Fitting a minibinder to a phosducin-like protein

The surface this binder covers, on the phosducin-like protein from Hamiltosporidium, is mostly helical. It runs from an acidic patch, past exposed aromatic rings, to a group of leucines bordered by positively charged side chains.

The target sequence, which may be a single domain of the protein, is: MINNKNEEIDSDEIEFIKYKNQRLQQLEKNRIPTLQSEQDLINLTKEETMIVHFFDPKFKRCDQMDKALNLVYLKFPCIQFYRIQASLASFVTKRLQIVALPTLAFFKDGYFVDSVVGFENVGNEKLDLEELNAYIENSPITKDL

The starting minibinder, 63 residues long, is: PSFLEFTEAATDELRRRSGDGPPEAETLRVVFEEAFRRYPKFARFADFLLDEEILALIARDAQ

The two are predicted to dock like this:
Amino acid sequence: MINNKNEEIDSDEIEFIKYKNQRLQQLEKNRIPTLQSEQDLINLTKEETMIVHFFDPKFKRCDQMDKALNLVYLKFPCIQFYRIQASLASFVTKRLQIVALPTLAFFKDGYFVDSVVGFENVGNEKLDLEELNAYIENSPITKDL
Amino acid sequence: PSFLEFTEAATDELRRRSGDGPPEAETLRVVFEEAFRRYPKFARFADFLLDEEILALIARDAQ
Repeated sequence: MINNKNEEIDSDEIEFIKYKNQRLQQLEKNRIPTLQSEQDLINLTKEETMIVHFFDPKFKRCDQMDKALNLVYLKFPCIQFYRIQASLASFVTKRLQIVALPTLAFFKDGYFVDSVVGFENVGNEKLDLEELNAYIENSPITKDL
Repeated sequence: PSFLEFTEAATDELRRRSGDGPPEAETLRVVFEEAFRRYPKFARFADFLLDEEILALIARDAQ
């Protein structure tokens, strides 16, 4: 029960909730796309220079990778960024020997050319945004663009 | 100030500190942290406003 003598509506809270909802909607529109099928992934690798985040929603490290990629991808407009749930991509994960998540797979001209497994080379206990940015900047897929 | 005025003032200060350069999320973080000390009533919203993705989004919009 709200204190009866102090029922005044908190206008700052109302404004914040509206602002928060607007920012969350805006943020969702700016996130990297989730591929809905393995076939879509295979078709895209034939035509695009791309980085794909293989994830599982149960893994908190995959959430960290998602947040980092959503901050970084705008710096690399010539690279297409996607995410796919690893369980939906059993053929590709087996073919590329993806055994740990998160994994970023780098594709150019239809070829798998590099990967980031977990946070190796882009952090340690926590993902390091600057190291991730530098890793992608120095990748062969970026230098040929 | 109202909440919206608080956020607009932070955006204005971010632009002022950025000069001709692009507004950056880490500059905005510092601006908000200082603003929360000046107006403690808004500190309860810090978990949202200081989120890295939200800071980057706000900074991009301030350009």

All structures and outcomes here are model predictions, and none has been checked by experiment. Each variant is made from the running best and compared with it, and its changes carry forward only if it takes the lead.

What happens when the binder's Phe3 changes to Leu in helix 1, and Phe48 to Trp in helix 3? Predicted binding is greatly reduced. Phe3 originally lies against the target's Asp12, Glu15, Phe16 and Tyr19, and Phe48 against its Phe16, Tyr19, Lys20, Arg23 and Leu24. The variant cannot be placed reliably on the target, so either the lost ring or the enlarged one could be responsible.

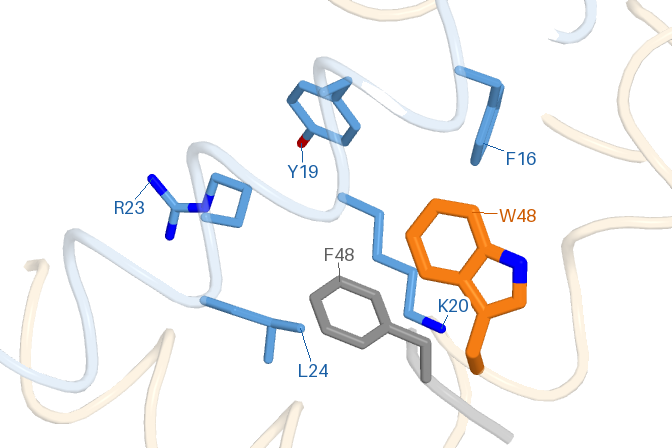
Phe48 to Trp, with the old side chain in gray, the new one in orange, and target residues including Phe16, Tyr19 and Arg23 in blue. The close-ups each come from a single predicted structure, whose polar contacts are dashed; the discussion ignores those that don't recur across predictions.

What about Phe3 to Arg on its own? This variant scores far below the starting design, with no dependable bound structure. Arginine might seem suited to the target's acidic Asp12 and Glu15, but the result suggests that a nonpolar ring beside its Phe16 and Tyr19 matters more.

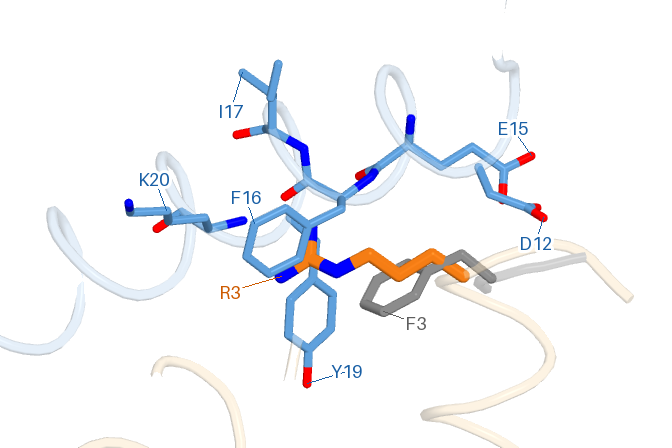
Phe3 to Arg, overlaid on the earlier pose, near target Asp12, Glu15, Phe16 and Tyr19.

How does Phe45 to Tyr, in helix 3, fare? Predicted binding is essentially unchanged. The ring still rests against the target's Glu13 and Phe16, and gains a hydrogen bond to Glu13. That bond may do little more than replace one with water, and the change is not kept.

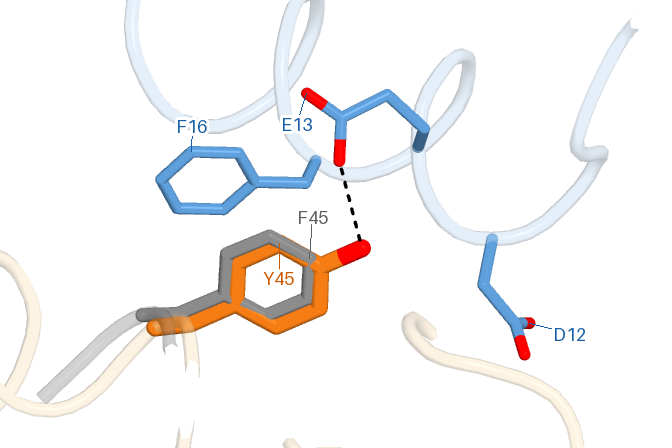
Phe45 to Tyr beside target Asp12, Glu13 and Phe16.

And the same swap in helix 1, Phe3 to Tyr? The variant is expected to be a much weaker binder. Only a hydroxyl is added to the ring that met the target's Phe16 and Tyr19, yet the binder's placement becomes uncertain. Perhaps the site lacks room for that group, or a partner to bond with it.

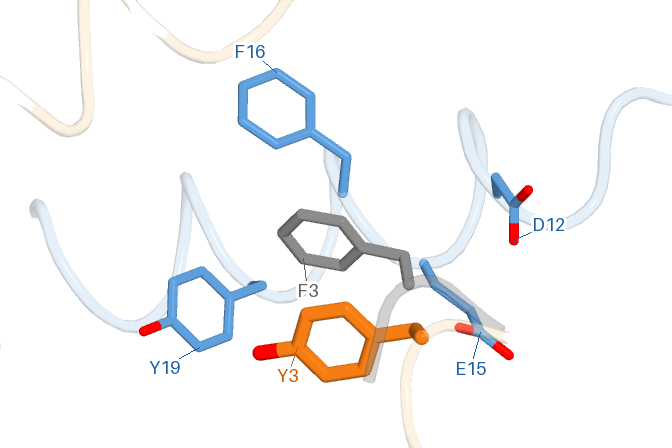
Phe3 to Tyr, overlaid on the earlier pose, near target Glu15, Phe16 and Tyr19.

What does Leu57 to Val do in helix 4? It scores about level with the start and is set aside. The shorter valine still touches the target's Gln26 and Leu27 but no longer reaches Arg23, while the binder's Ile58 picks up target Tyr19. Loss and gain may cancel.

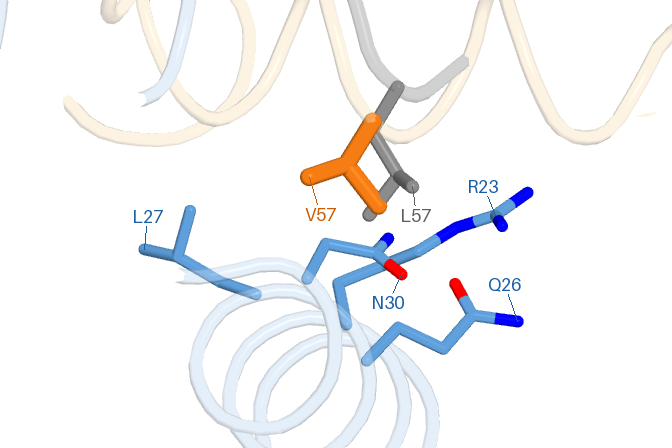
Leu57 to Val beside target Arg23, Gln26 and Leu27.

What if Phe48 changes to His and Leu49 to Lys, both in helix 3? The result is a far poorer predicted binder, with no clear docking position. Phe48 had broad contact from the target's Phe16 to Leu24, while Leu49 only grazed its Tyr19. Making both polar plausibly spoils a hydrophobic face, though their effects cannot be separated.

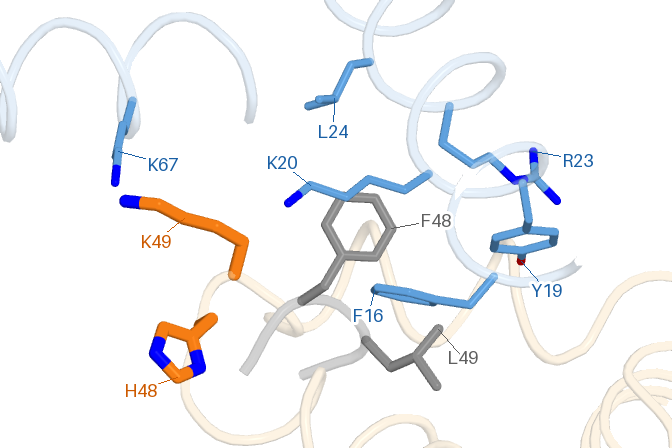
Phe48 to His and Leu49 to Lys, overlaid on the earlier pose, near target Phe16, Tyr19, Arg23 and Leu24.

How about Lys41 to Glu with Phe45 to Gln, in the same helix? Predicted binding is sharply reduced. Lys41 formed a salt bridge with the target's Asp12, and Phe45 covered its Glu13 and Phe16. No trustworthy complex emerges, but charge repulsion and lost nonpolar contact are both reasonable suspects.

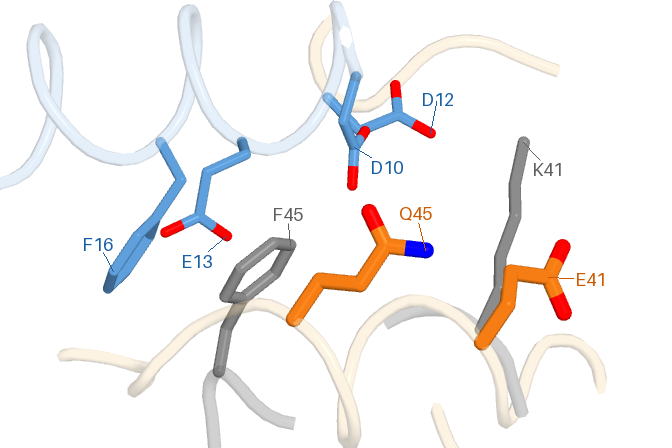
Lys41 to Glu and Phe45 to Gln, overlaid on the earlier pose, near target Asp12, Glu13 and Phe16.

What comes of Leu4 to Gln in helix 1? Predicted binding stays about the same, so the start remains the running best. The backbone hydrogen bond to the target's Glu15 survives while the packing against it disappears, which suggests that this packing contributes little.

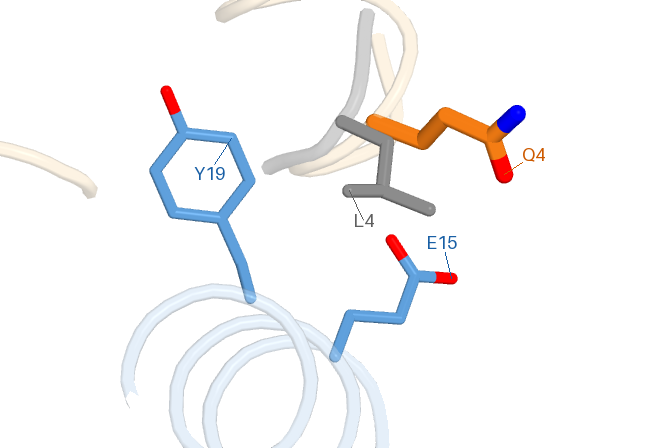
Leu4 to Gln beside target Glu15 and Tyr19.

What happens with Phe45 to Ile in helix 3 and Ile54 to Met in helix 4? This is a better predicted binder, and it becomes the running best. Ile45 keeps contact with the target's Phe16 and trades Glu13 for Lys20. Where Ile54 only brushed the target's Leu27, the longer, flexible methionine settles against both Leu27 and Arg23.

Elsewhere, the binder's Phe42 and Arg44 gain contact with target Phe16, and Leu49 with target Tyr19, while Phe3 loses its hold on target Asp12 and Leu4 its packing against target Glu15. A closer fit to the nonpolar surface may explain the gain, but neither change can take the credit alone.

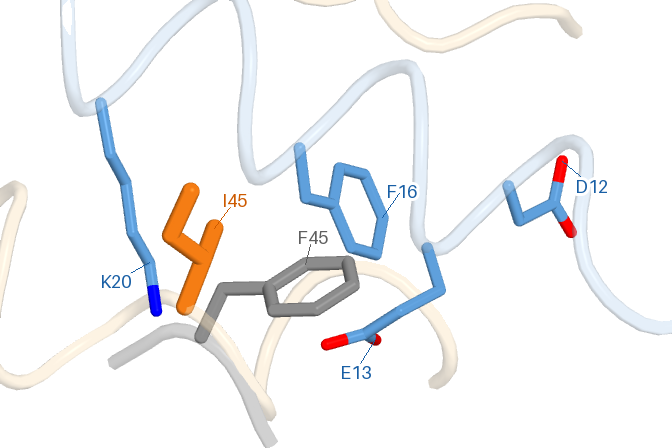
Phe45 to Ile beside target Glu13, Phe16 and Lys20.

From there, what do Asp51 to Leu, in a loop, and Glu53 to Asp, in helix 4, do? The pair scores far below the running best. Asp51 had a salt bridge to the target's Lys67. Glu53 had one to target Arg31, plus a hydrogen bond to Asn70 and contact with Leu27, Lys67 and Leu71. The new arrangement is unresolved, but removing one acid and shortening the other probably disrupts this network.

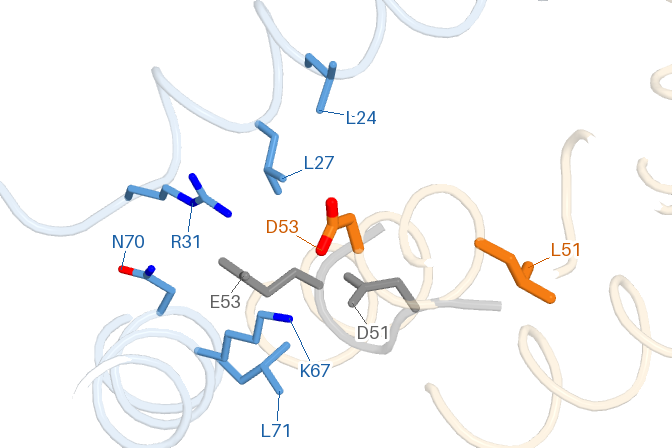
Asp51 to Leu and Glu53 to Asp, overlaid on the earlier pose, near target Arg31, Lys67 and Asn70.

How does Arg44 to Glu, in helix 3, turn out? It is expected to be a much weaker binder, and its position on the target is uncertain. Arg44 lay against the target's Phe16, and in the starting design paired with its Asp10. A glutamate may be repelled by that acidic end of the target.

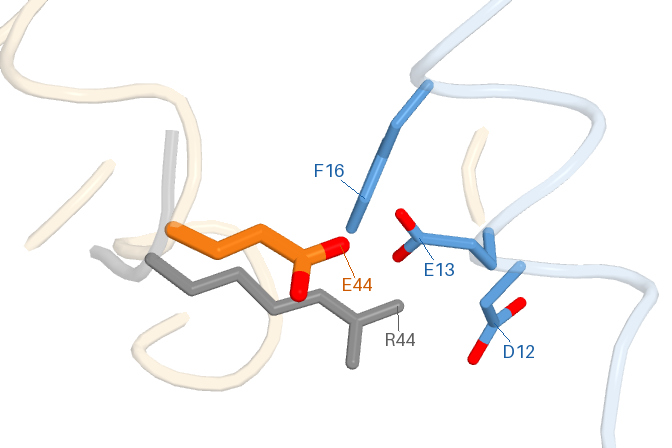
Arg44 to Glu, overlaid on the earlier pose, near target Asp12, Glu13 and Phe16.

What about Leu57 to Thr in helix 4? Predicted binding is improved, and the change joins the running best. Threonine keeps leucine's contacts with the target's Gln26 and Leu27 and adds a hydrogen bond to its Asn30, although the binder's Phe48 loses touch with target Tyr19. The similarly shaped valine made no real difference, which points to the hydroxyl, though valine was tried in an earlier design.

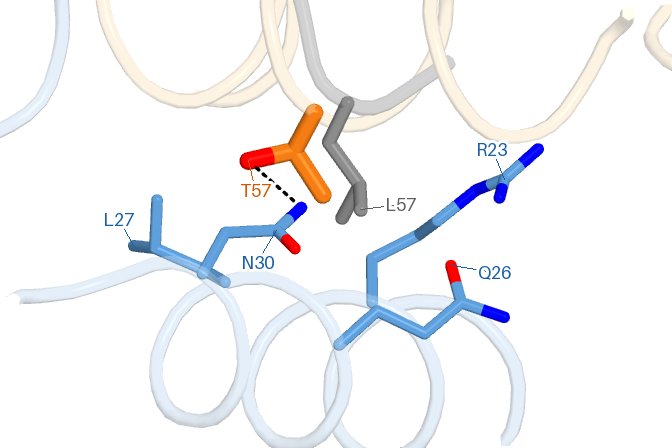
Leu57 to Thr beside target Gln26, Leu27 and Asn30.

What if Thr7 changes to Tyr in helix 1, and Glu52 to Ile in helix 4? This makes a far poorer predicted binder that cannot be docked with confidence. Thr7 sat against the target's Tyr19 and Glu52 against its Leu71. A bulky ring could crowd the first site, or the lost charge could matter at the second.

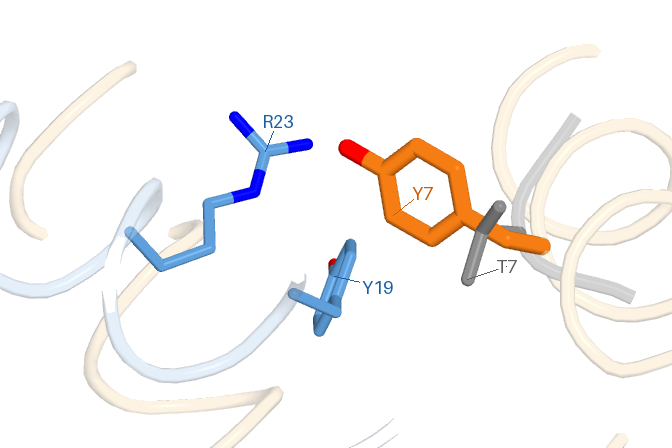
Thr7 to Tyr, overlaid on the earlier pose, near target Tyr19 and Arg23.

How does Asp61 to Glu, near the end of helix 4, compare? It scores far below the running best. Asp61 formed a salt bridge with the target's Arg23. Glutamate has the same charge and one more carbon, so reach may be critical, though there is no reliable structure to explain so large a drop.

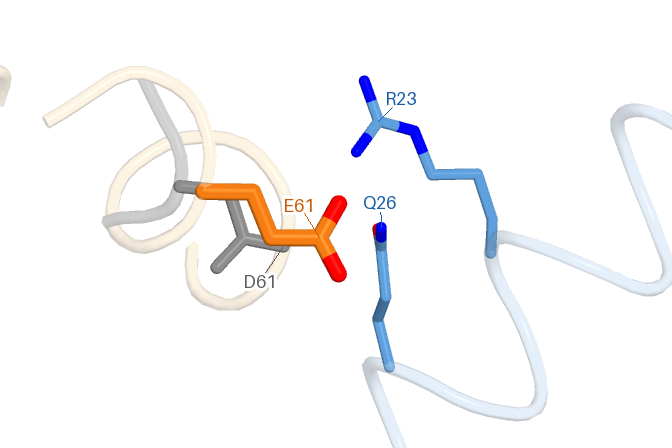
Asp61 to Glu, overlaid on the earlier pose, near target Arg23 and Gln26.

What does Glu52 to Met do? Predicted binding is greatly reduced, and the complex is no longer well defined. Glu52's contact with the target's Leu71 does not explain this, since methionine should suit a leucine. Both replacements tried here remove a negative charge, which may be useful near the target's basic residues.

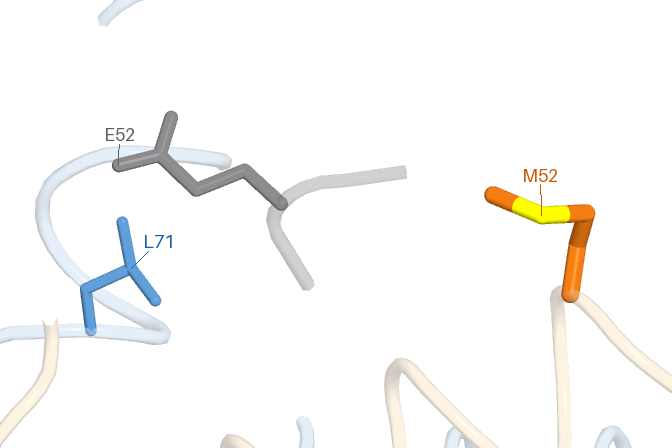
Glu52 to Met, overlaid on the earlier pose, near target Leu71.

And next door, Glu53 to Arg? This variant is expected to be a far weaker binder. Glu53 paired with the target's Arg31, bonded to its Asn70 and lay along its Leu27 and Lys67. The new contacts are uncertain, but a positive charge would probably be repelled there.

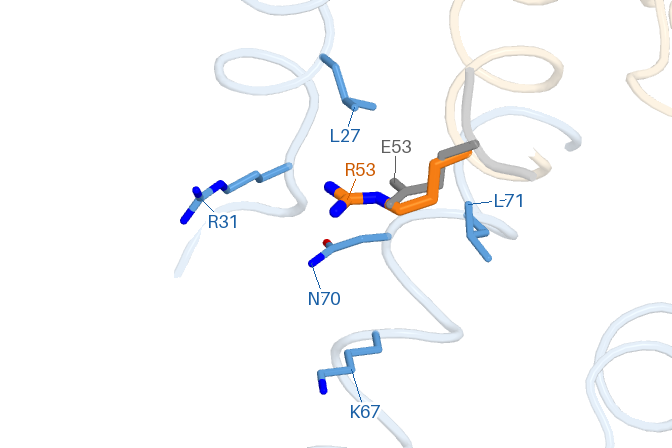
Glu53 to Arg with target Leu27, Arg31, Lys67 and Asn70.

What follows from Leu49 to Met in helix 3? The variant is a much poorer predicted binder, without a convincing bound position. In the running best, Leu49 rests on the target's Tyr19. Both methionine and the earlier lysine are unbranched, so leucine's shape may matter, but this contact alone hardly explains the size of the loss.

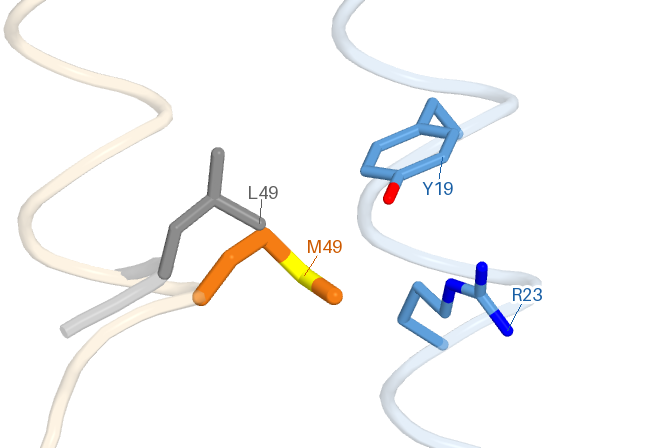
Leu49 to Met, overlaid on the earlier pose, near target Tyr19 and Arg23.

What about changing Ile45 back to Phe, along with Arg60 to Lys in helix 4? Predicted binding is reduced. Phe45 keeps the target's Phe16 but swaps Lys20 for Glu13, and Lys60 keeps the target's Leu74 but loses Asn30. The binder's Thr57 also loses its hydrogen bond to Asn30, while Phe3 and Leu4 regain backbone bonds to target Asp12 and Glu15. Those gains apparently fail to compensate, and either change could be the cause.

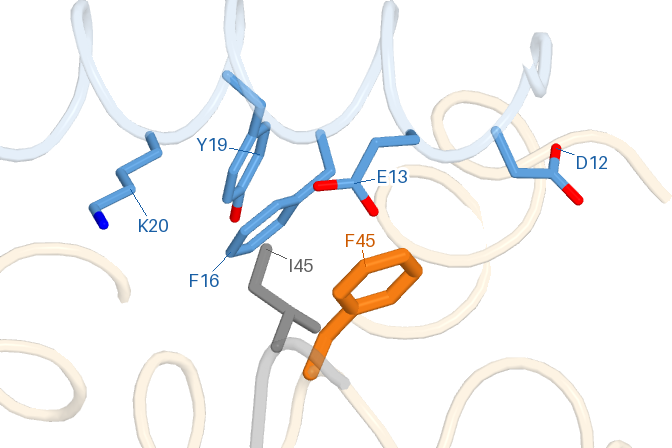
Ile45 to Phe beside target Glu13, Phe16 and Lys20.

The best design overall carries Phe45 to Ile, Ile54 to Met and Leu57 to Thr. It is expected to be a stronger binder than the start, and its interface is predicted with confidence.

Its sequence is: PSFLEFTEAATDELRRRSGDGPPEAETLRVVFEEAFRRYPKFARIADFLLDEEMLATIARDAQ

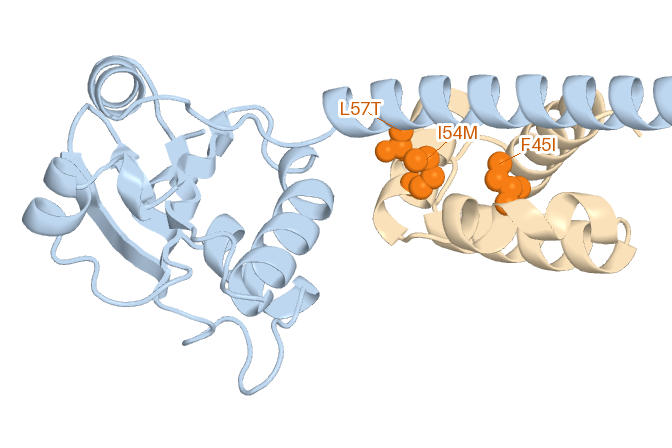
The final complex, with the target in pale blue, the binder in pale orange, and the changed side chains Ile45, Met54 and Thr57 as orange spheres.

Along the target's stretch from Phe16 to Leu27, the predictions favor a closely fitted, largely nonpolar binder face. The binder's Phe3, Thr7 and Leu49 meet target Tyr19, while Ile45, Phe48, Met54 and Ile58 cover target Phe16, Lys20, Arg23, Leu24 and Leu27. Ile45 and Met54 are supported as a pair.

Around that face, the predictions favor polar groups of matching charge and reach: binder Glu53 for target Arg31 and Asn70, Asp61 for Arg23, and the small hydroxyl-bearing Thr57 for Asn30. They also favor keeping the binder's Glu52 and Arg44, and possibly Arg60. The things to avoid are polar replacements for Phe3, acids facing the target's acidic end, and a positive charge at binder position 53. Even mild swaps, such as Leu49 to Met or Asp61 to Glu, carry a large predicted cost.